HicB from Pasteurellaceae is the antitoxin of a bacterial toxin-antitoxin pair, and the sequence used here may be just one domain of it. The site addressed combines an acidic helical face that also bears hydrophobic side chains, neighbouring strands, and the loops around them. The binder is a nanobody, and residues are numbered sequentially along each chain rather than by an antibody scheme. All structures and outcomes here are computed predictions, with no affinity measured.

Target sequence: MRYYPAVIHDHEKGGYWATFADEEKLTGVTQGEDLTELDEMLEDLLICNVKDYFDEDKYFPDPTEPKVGERLVAMSSQLEAKVLLNNERVKQGLTKKALGELAGLSAVEIGRILNPRYGSKIDAIEKVLIALGKPLKLSLG

Starting nanobody: QVQLQESGGGLVQAGGSLRLSCAASGSTISSGIMTWYRQAPGKQREWVATMDIFGYTLYASSVEGRFTLSRDNAKNTVYLQMNSLKPEDTAVYYCNLYGPGGMYWGQGTQVTVSS

At the start, the binder's CDR3 meets the helical face: Y98 lies against the target's T30, M41, L45 and C48 and hydrogen-bonds to D44 and the M41 backbone. CDR2 faces the target's H11, E12, K13, W17 and Q31, while I33 of CDR1 covers the target's V29, T30 and Q31. Each trial applies one or more swaps to the best design so far and is compared with it.

Q: What does Y56W do in CDR2?

A: The design ranks about the same, and the swap is not kept. Tyrosine rests against the target's H11, E12 and K13, whereas tryptophan touches only H11 and K13. Either aromatic ring appears adequate here, and the larger one finds no extra surface.

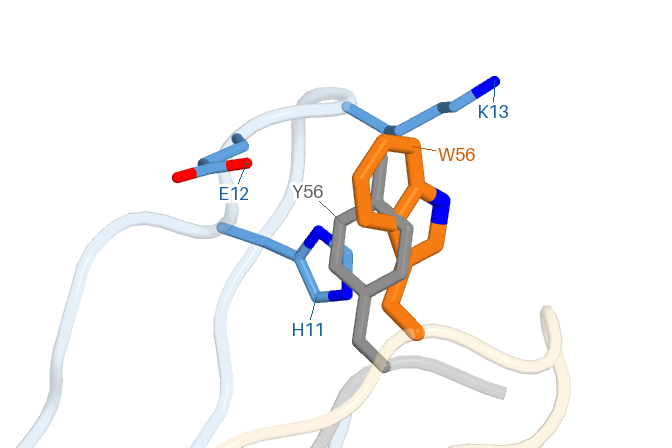
Y56W beside the target's H11, E12 and K13, with the old side chain gray, the new one orange and target residues blue. In every panel, a dashed line is a polar contact in that particular model; the discussion ignores those that don't recur across predictions.

Q: How does P100R fare in CDR3?

A: The modelled interface improves, making this the best design so far. Proline had no consistent partner, but arginine forms a salt bridge with the target's E40 and lies against M41. The binder's G101 also gains a backbone hydrogen bond to the target's D44, while its Y56 slips off E12. A positive charge suits this acidic helix, though replacing proline may also help by freeing the loop's backbone.

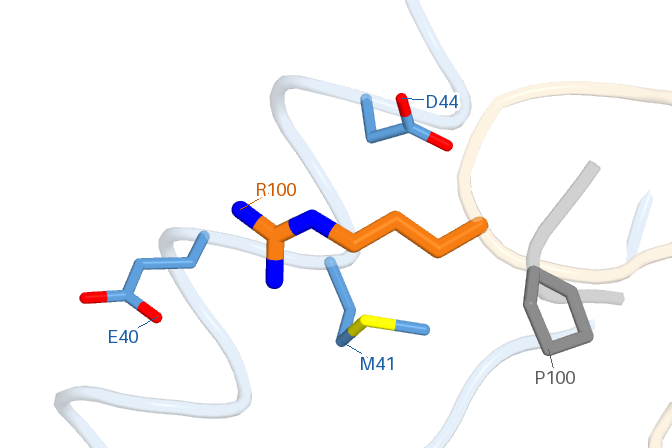
P100R with the target's E40, M41 and D44.

Q: What comes of Y56N+G101A+G102R, spanning CDR2 and CDR3?

A: It ranks far worse and is dropped. N56 hydrogen-bonds to the target's H11 but gives up the ring's packing against H11 and K13. A101 keeps the backbone bond to the target's D44 and adds one to R117. R102, like the glycine before it, only grazes the target's C48 and R117. Lost packing, a less flexible loop or repulsion from R117 could each contribute, and the trial cannot separate them.

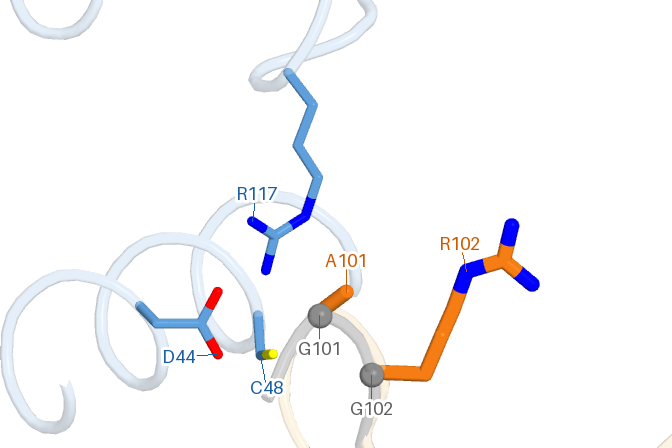
G101A and G102R near the target's D44, C48 and R117.

Q: What happens with T35M+D52L+Y98I, a swap in each CDR?

A: The modelled interface deteriorates sharply, so none is kept. M35 reaches the target's G28. The binder's L52 trades a hydrogen bond to H11 and contact with Q31 for packing on W17 and V29. I98 touches only the target's G28 and L45, losing tyrosine's hydrogen bonds and its contact with T30, M41 and C48. The binder's Y56, R100 and G101 lose contacts too. Removing Y98 is a plausible main cause, since isoleucine has neither its reach nor its hydroxyl, but that swap is not tested alone.

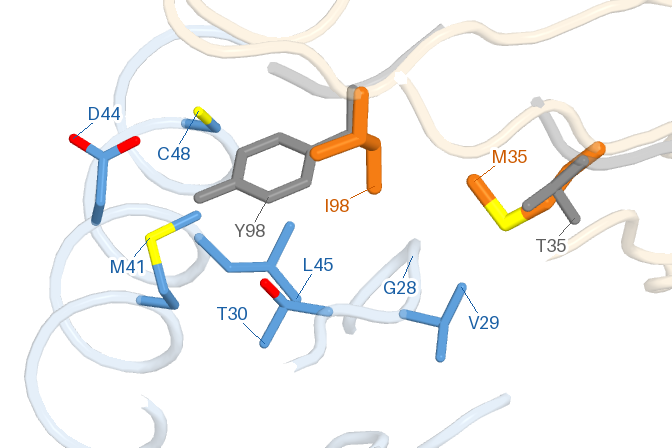
Y98I and T35M among target residues including G28, T30, M41, D44, L45 and C48.

Q: What is the effect of L58Y in CDR2?

A: The ranking is essentially unchanged, and leucine stays. Both side chains lean on the target's W17, and the new hydroxyl finds no steady partner. The binder's F54 picks up contact with the target's K13, and Y56 with E12, without a clear benefit.

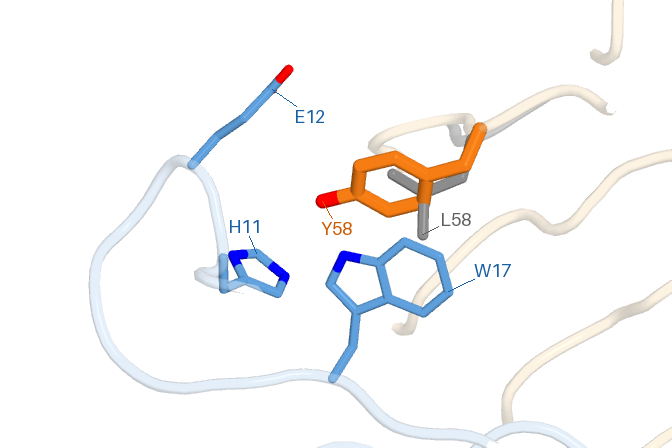
L58Y with the target's H11, E12 and W17.

Q: And I29V, in the binder's CDR1?

A: The modelled interface holds level, and the swap is set aside. Neither side chain makes lasting contact with the target, so trimming a methyl group probably changes little that the target encounters.

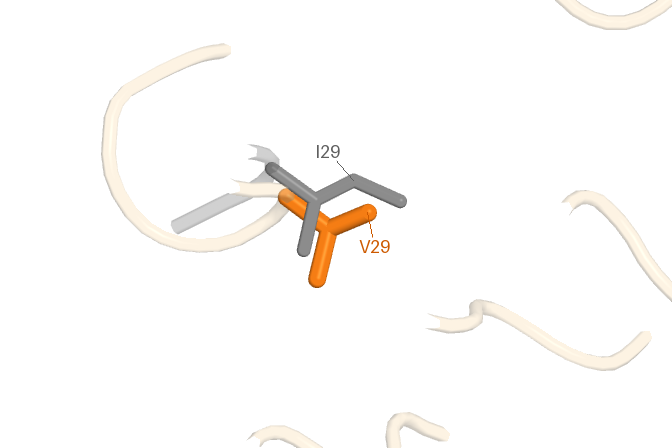
I29V, with no target residue close enough to draw.

Q: Where does G99R in CDR3 leave the design?

A: It ranks better and becomes the best design so far, carrying both R99 and R100. The contacts do not explain the gain, because arginine, like glycine, only brushes the target's D44. Longer-range attraction to the acidic helix or a steadier loop shape is possible, but both are inferences.

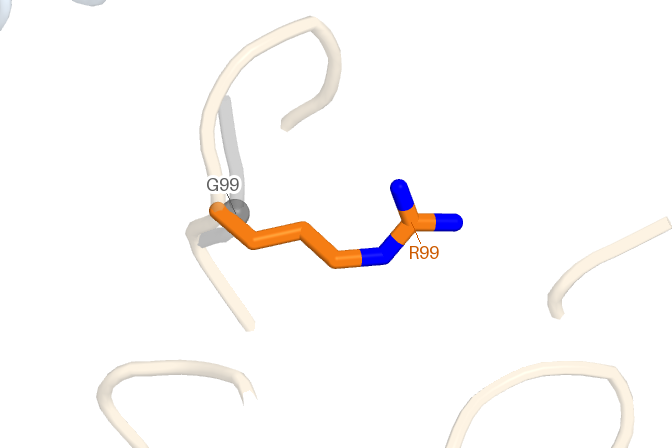
G99R, with no target residue near enough to be shown.

Q: How does G101D turn out in the same loop?

A: The modelled interface deteriorates, and glycine is retained. Aspartate preserves the backbone hydrogen bond to the target's D44 and gains a salt bridge with R117, but it also puts a negative charge close to D44. That repulsion, perhaps together with the loss of glycine's flexibility, seems to outweigh the new pairing.

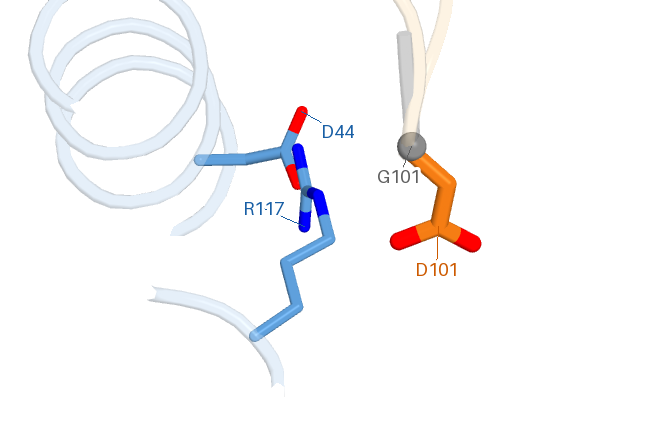
G101D with the target's D44 and R117.

Q: What does I53L change in CDR2?

A: The design ranks no differently, so isoleucine remains. Both residues sit against the target's Q31 and hydrogen-bond to it through their backbone, a bond that need not depend on how the side chain branches.

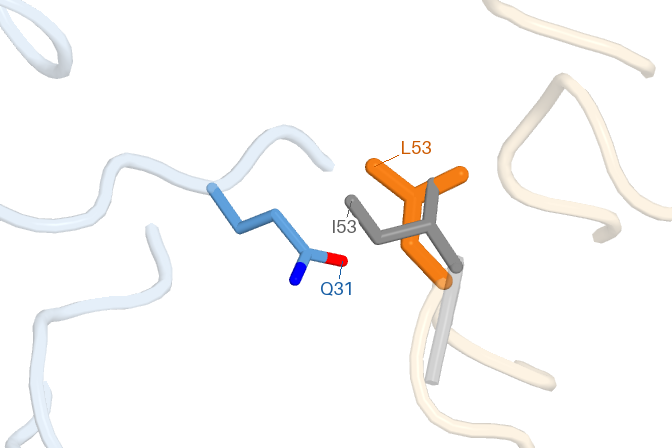
I53L beside the target's Q31.

Q: What about S31T in the binder's CDR1?

A: The modelled interface stays much as it was, and the swap is not adopted. Serine has no regular contact with the target, and threonine's extra methyl group creates none.

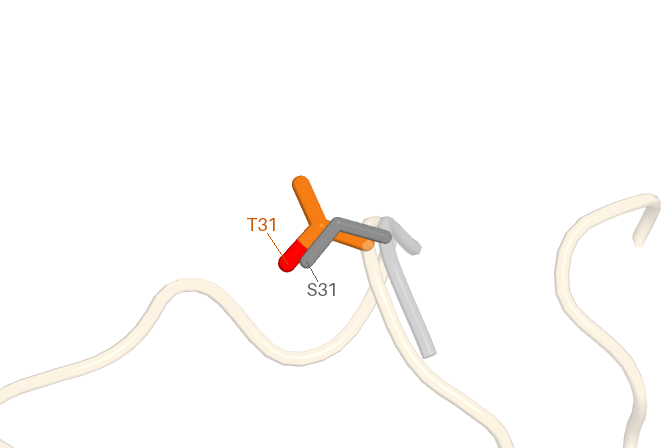
S31T, with no target residue within drawing distance.

Q: How does S31N compare at that position?

A: This also ranks about the same, leaving serine in place. Asparagine's amide can donate and accept hydrogen bonds, but it finds no stable partner on the target.

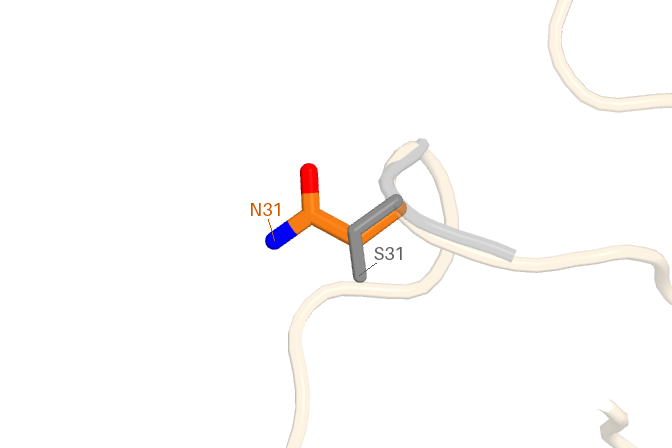
S31N, with no target residue close enough to appear.

Q: What follows from M103A in CDR3?

A: The design ranks worse, and methionine stays. Its long, flexible side chain covers the target's L45 and C48, while alanine reaches only C48. The likely cost is leaving part of the helix's hydrophobic surface uncovered.

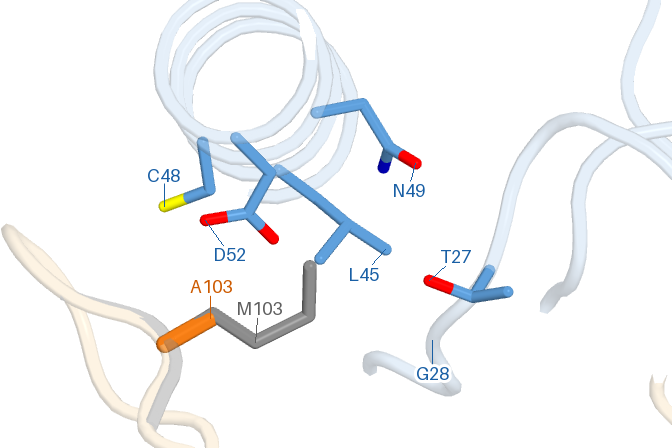
M103A with target residues including L45, C48 and N49.

Q: How do the CDR2 swaps D52Q+F54D+L58Y fare together?

A: The modelled interface improves, and all three pass into the best design so far. The binder's Q52 rests on the target's H11 and W17, giving up aspartate's hydrogen bond to H11 and its contact with Q31. D54 hydrogen-bonds to H11, where phenylalanine only packed. Y58 keeps the W17 contact, adds packing on H11, and hydrogen-bonds to H11 and the E12 backbone. Since L58Y alone was neutral, the new neighbours may be what lets tyrosine use its hydroxyl.

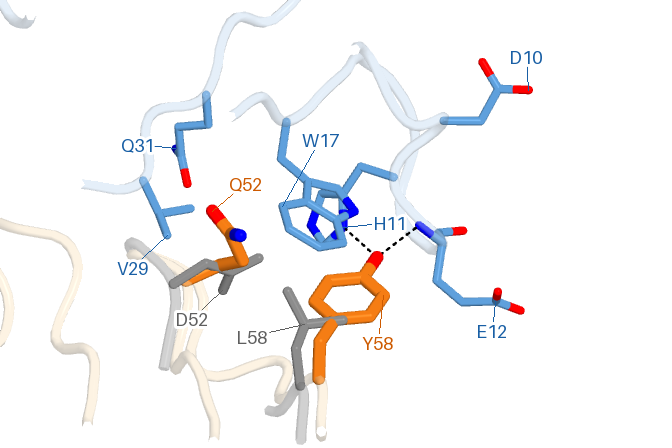
L58Y and D52Q near the target's H11, E12, W17 and Q31.

Q: What does I53T bring to this CDR2?

A: There is no clear change in rank, and the swap is left out. Threonine keeps the packing and backbone bond with the target's Q31 and adds a side-chain hydrogen bond to it, while the binder's M103 loses touch with the target's N49. An added hydrogen bond need not pay, perhaps because it replaces one with water.

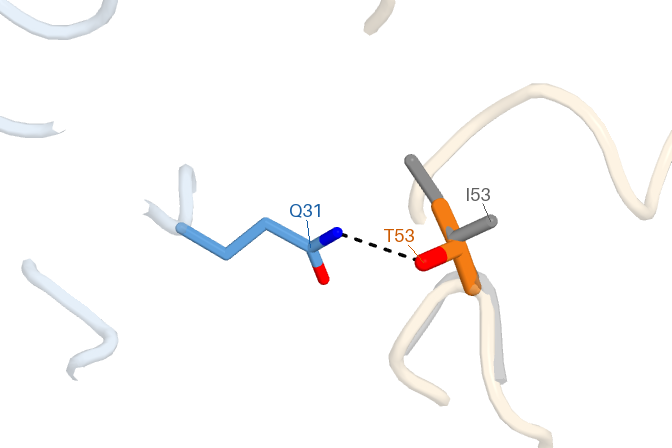
I53T next to the target's Q31.

Q: What happens when Y58L restores leucine in CDR2?

A: The modelled interface deteriorates, so tyrosine is kept. Leucine retains only the contact with the target's W17, losing those with H11 and the E12 backbone. The binder's Q52 and Y56 gain hydrogen bonds to H11 and E12 respectively, but D54 loses its bond to H11, Q52 its packing there, and Y56 its contact with K13. Tyrosine therefore matters alongside Q52 and D54, although it made no difference alongside the original D52 and F54.

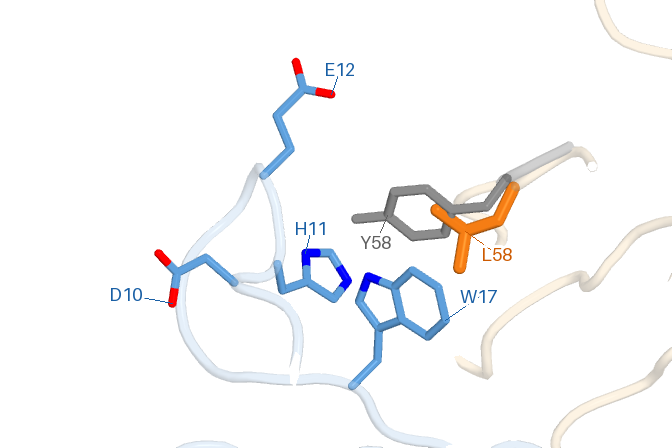
Y58L with the target's D10, H11, E12 and W17.

Q: And when R100P restores proline in CDR3?

A: The design ranks about the same, and arginine stays. In this background R100 lies against the target's M41 with no steady salt bridge to E40, and proline makes the same contact. The earlier benefit of arginine thus seems to depend on context, possibly because R99 now supplies positive charge nearby.

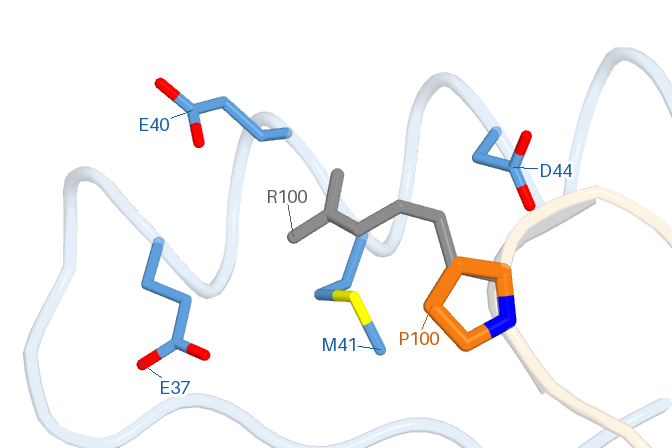
R100P with the target's E37, E40, M41 and D44.

The best design overall carries D52Q+F54D+L58Y+G99R+P100R. It ranks far better than the start, and its interface is predicted with confidence.

Final nanobody: QVQLQESGGGLVQAGGSLRLSCAASGSTISSGIMTWYRQAPGKQREWVATMQIDGYTYYASSVEGRFTLSRDNAKNTVYLQMNSLKPEDTAVYYCNLYRRGGMYWGQGTQVTVSS

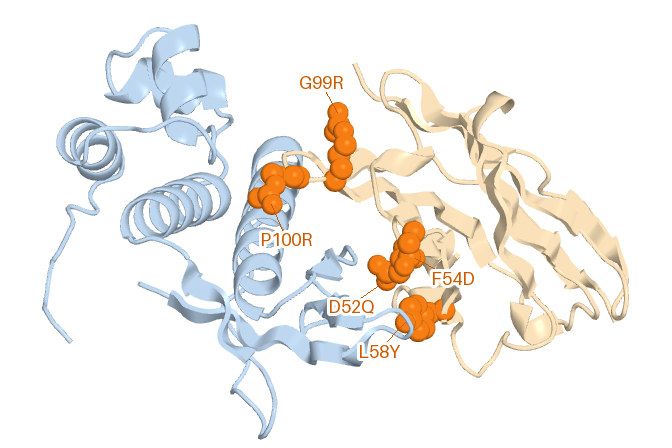
The whole final complex, with the target pale blue, the binder pale orange and the side chains that differ from the start as orange spheres.

Against the target's helical face, the predictions favor a long hydrophobic side chain at binder position 103 to cover L45 and C48. Y98, with its broad packing and hydrogen bonds, appears to anchor the same face. Arginine in CDR3 is favored at 99, and at 100 it helps early but later proves replaceable.

Around the target's H11, E12 and W17, the predictions favor Q52, D54 and Y58 as a set that mixes packing with hydrogen bonding, and either tyrosine or tryptophan serves at 56. The binder's I33 and framework residues Y37, Q44, R45, W47 and W105 also contact the target but were never varied. Binder position 53 tolerates leucine or threonine, and conservative swaps at 29 and 31 make little difference.

The modelled outcomes argue against an acidic side chain at binder position 101 beside the target's D44, against shortening M103, and against removing Y58 once Q52 and D54 are present. They also suggest caution in replacing Y98, or Y56 and the CDR3 glycines, though that evidence comes only from combined swaps.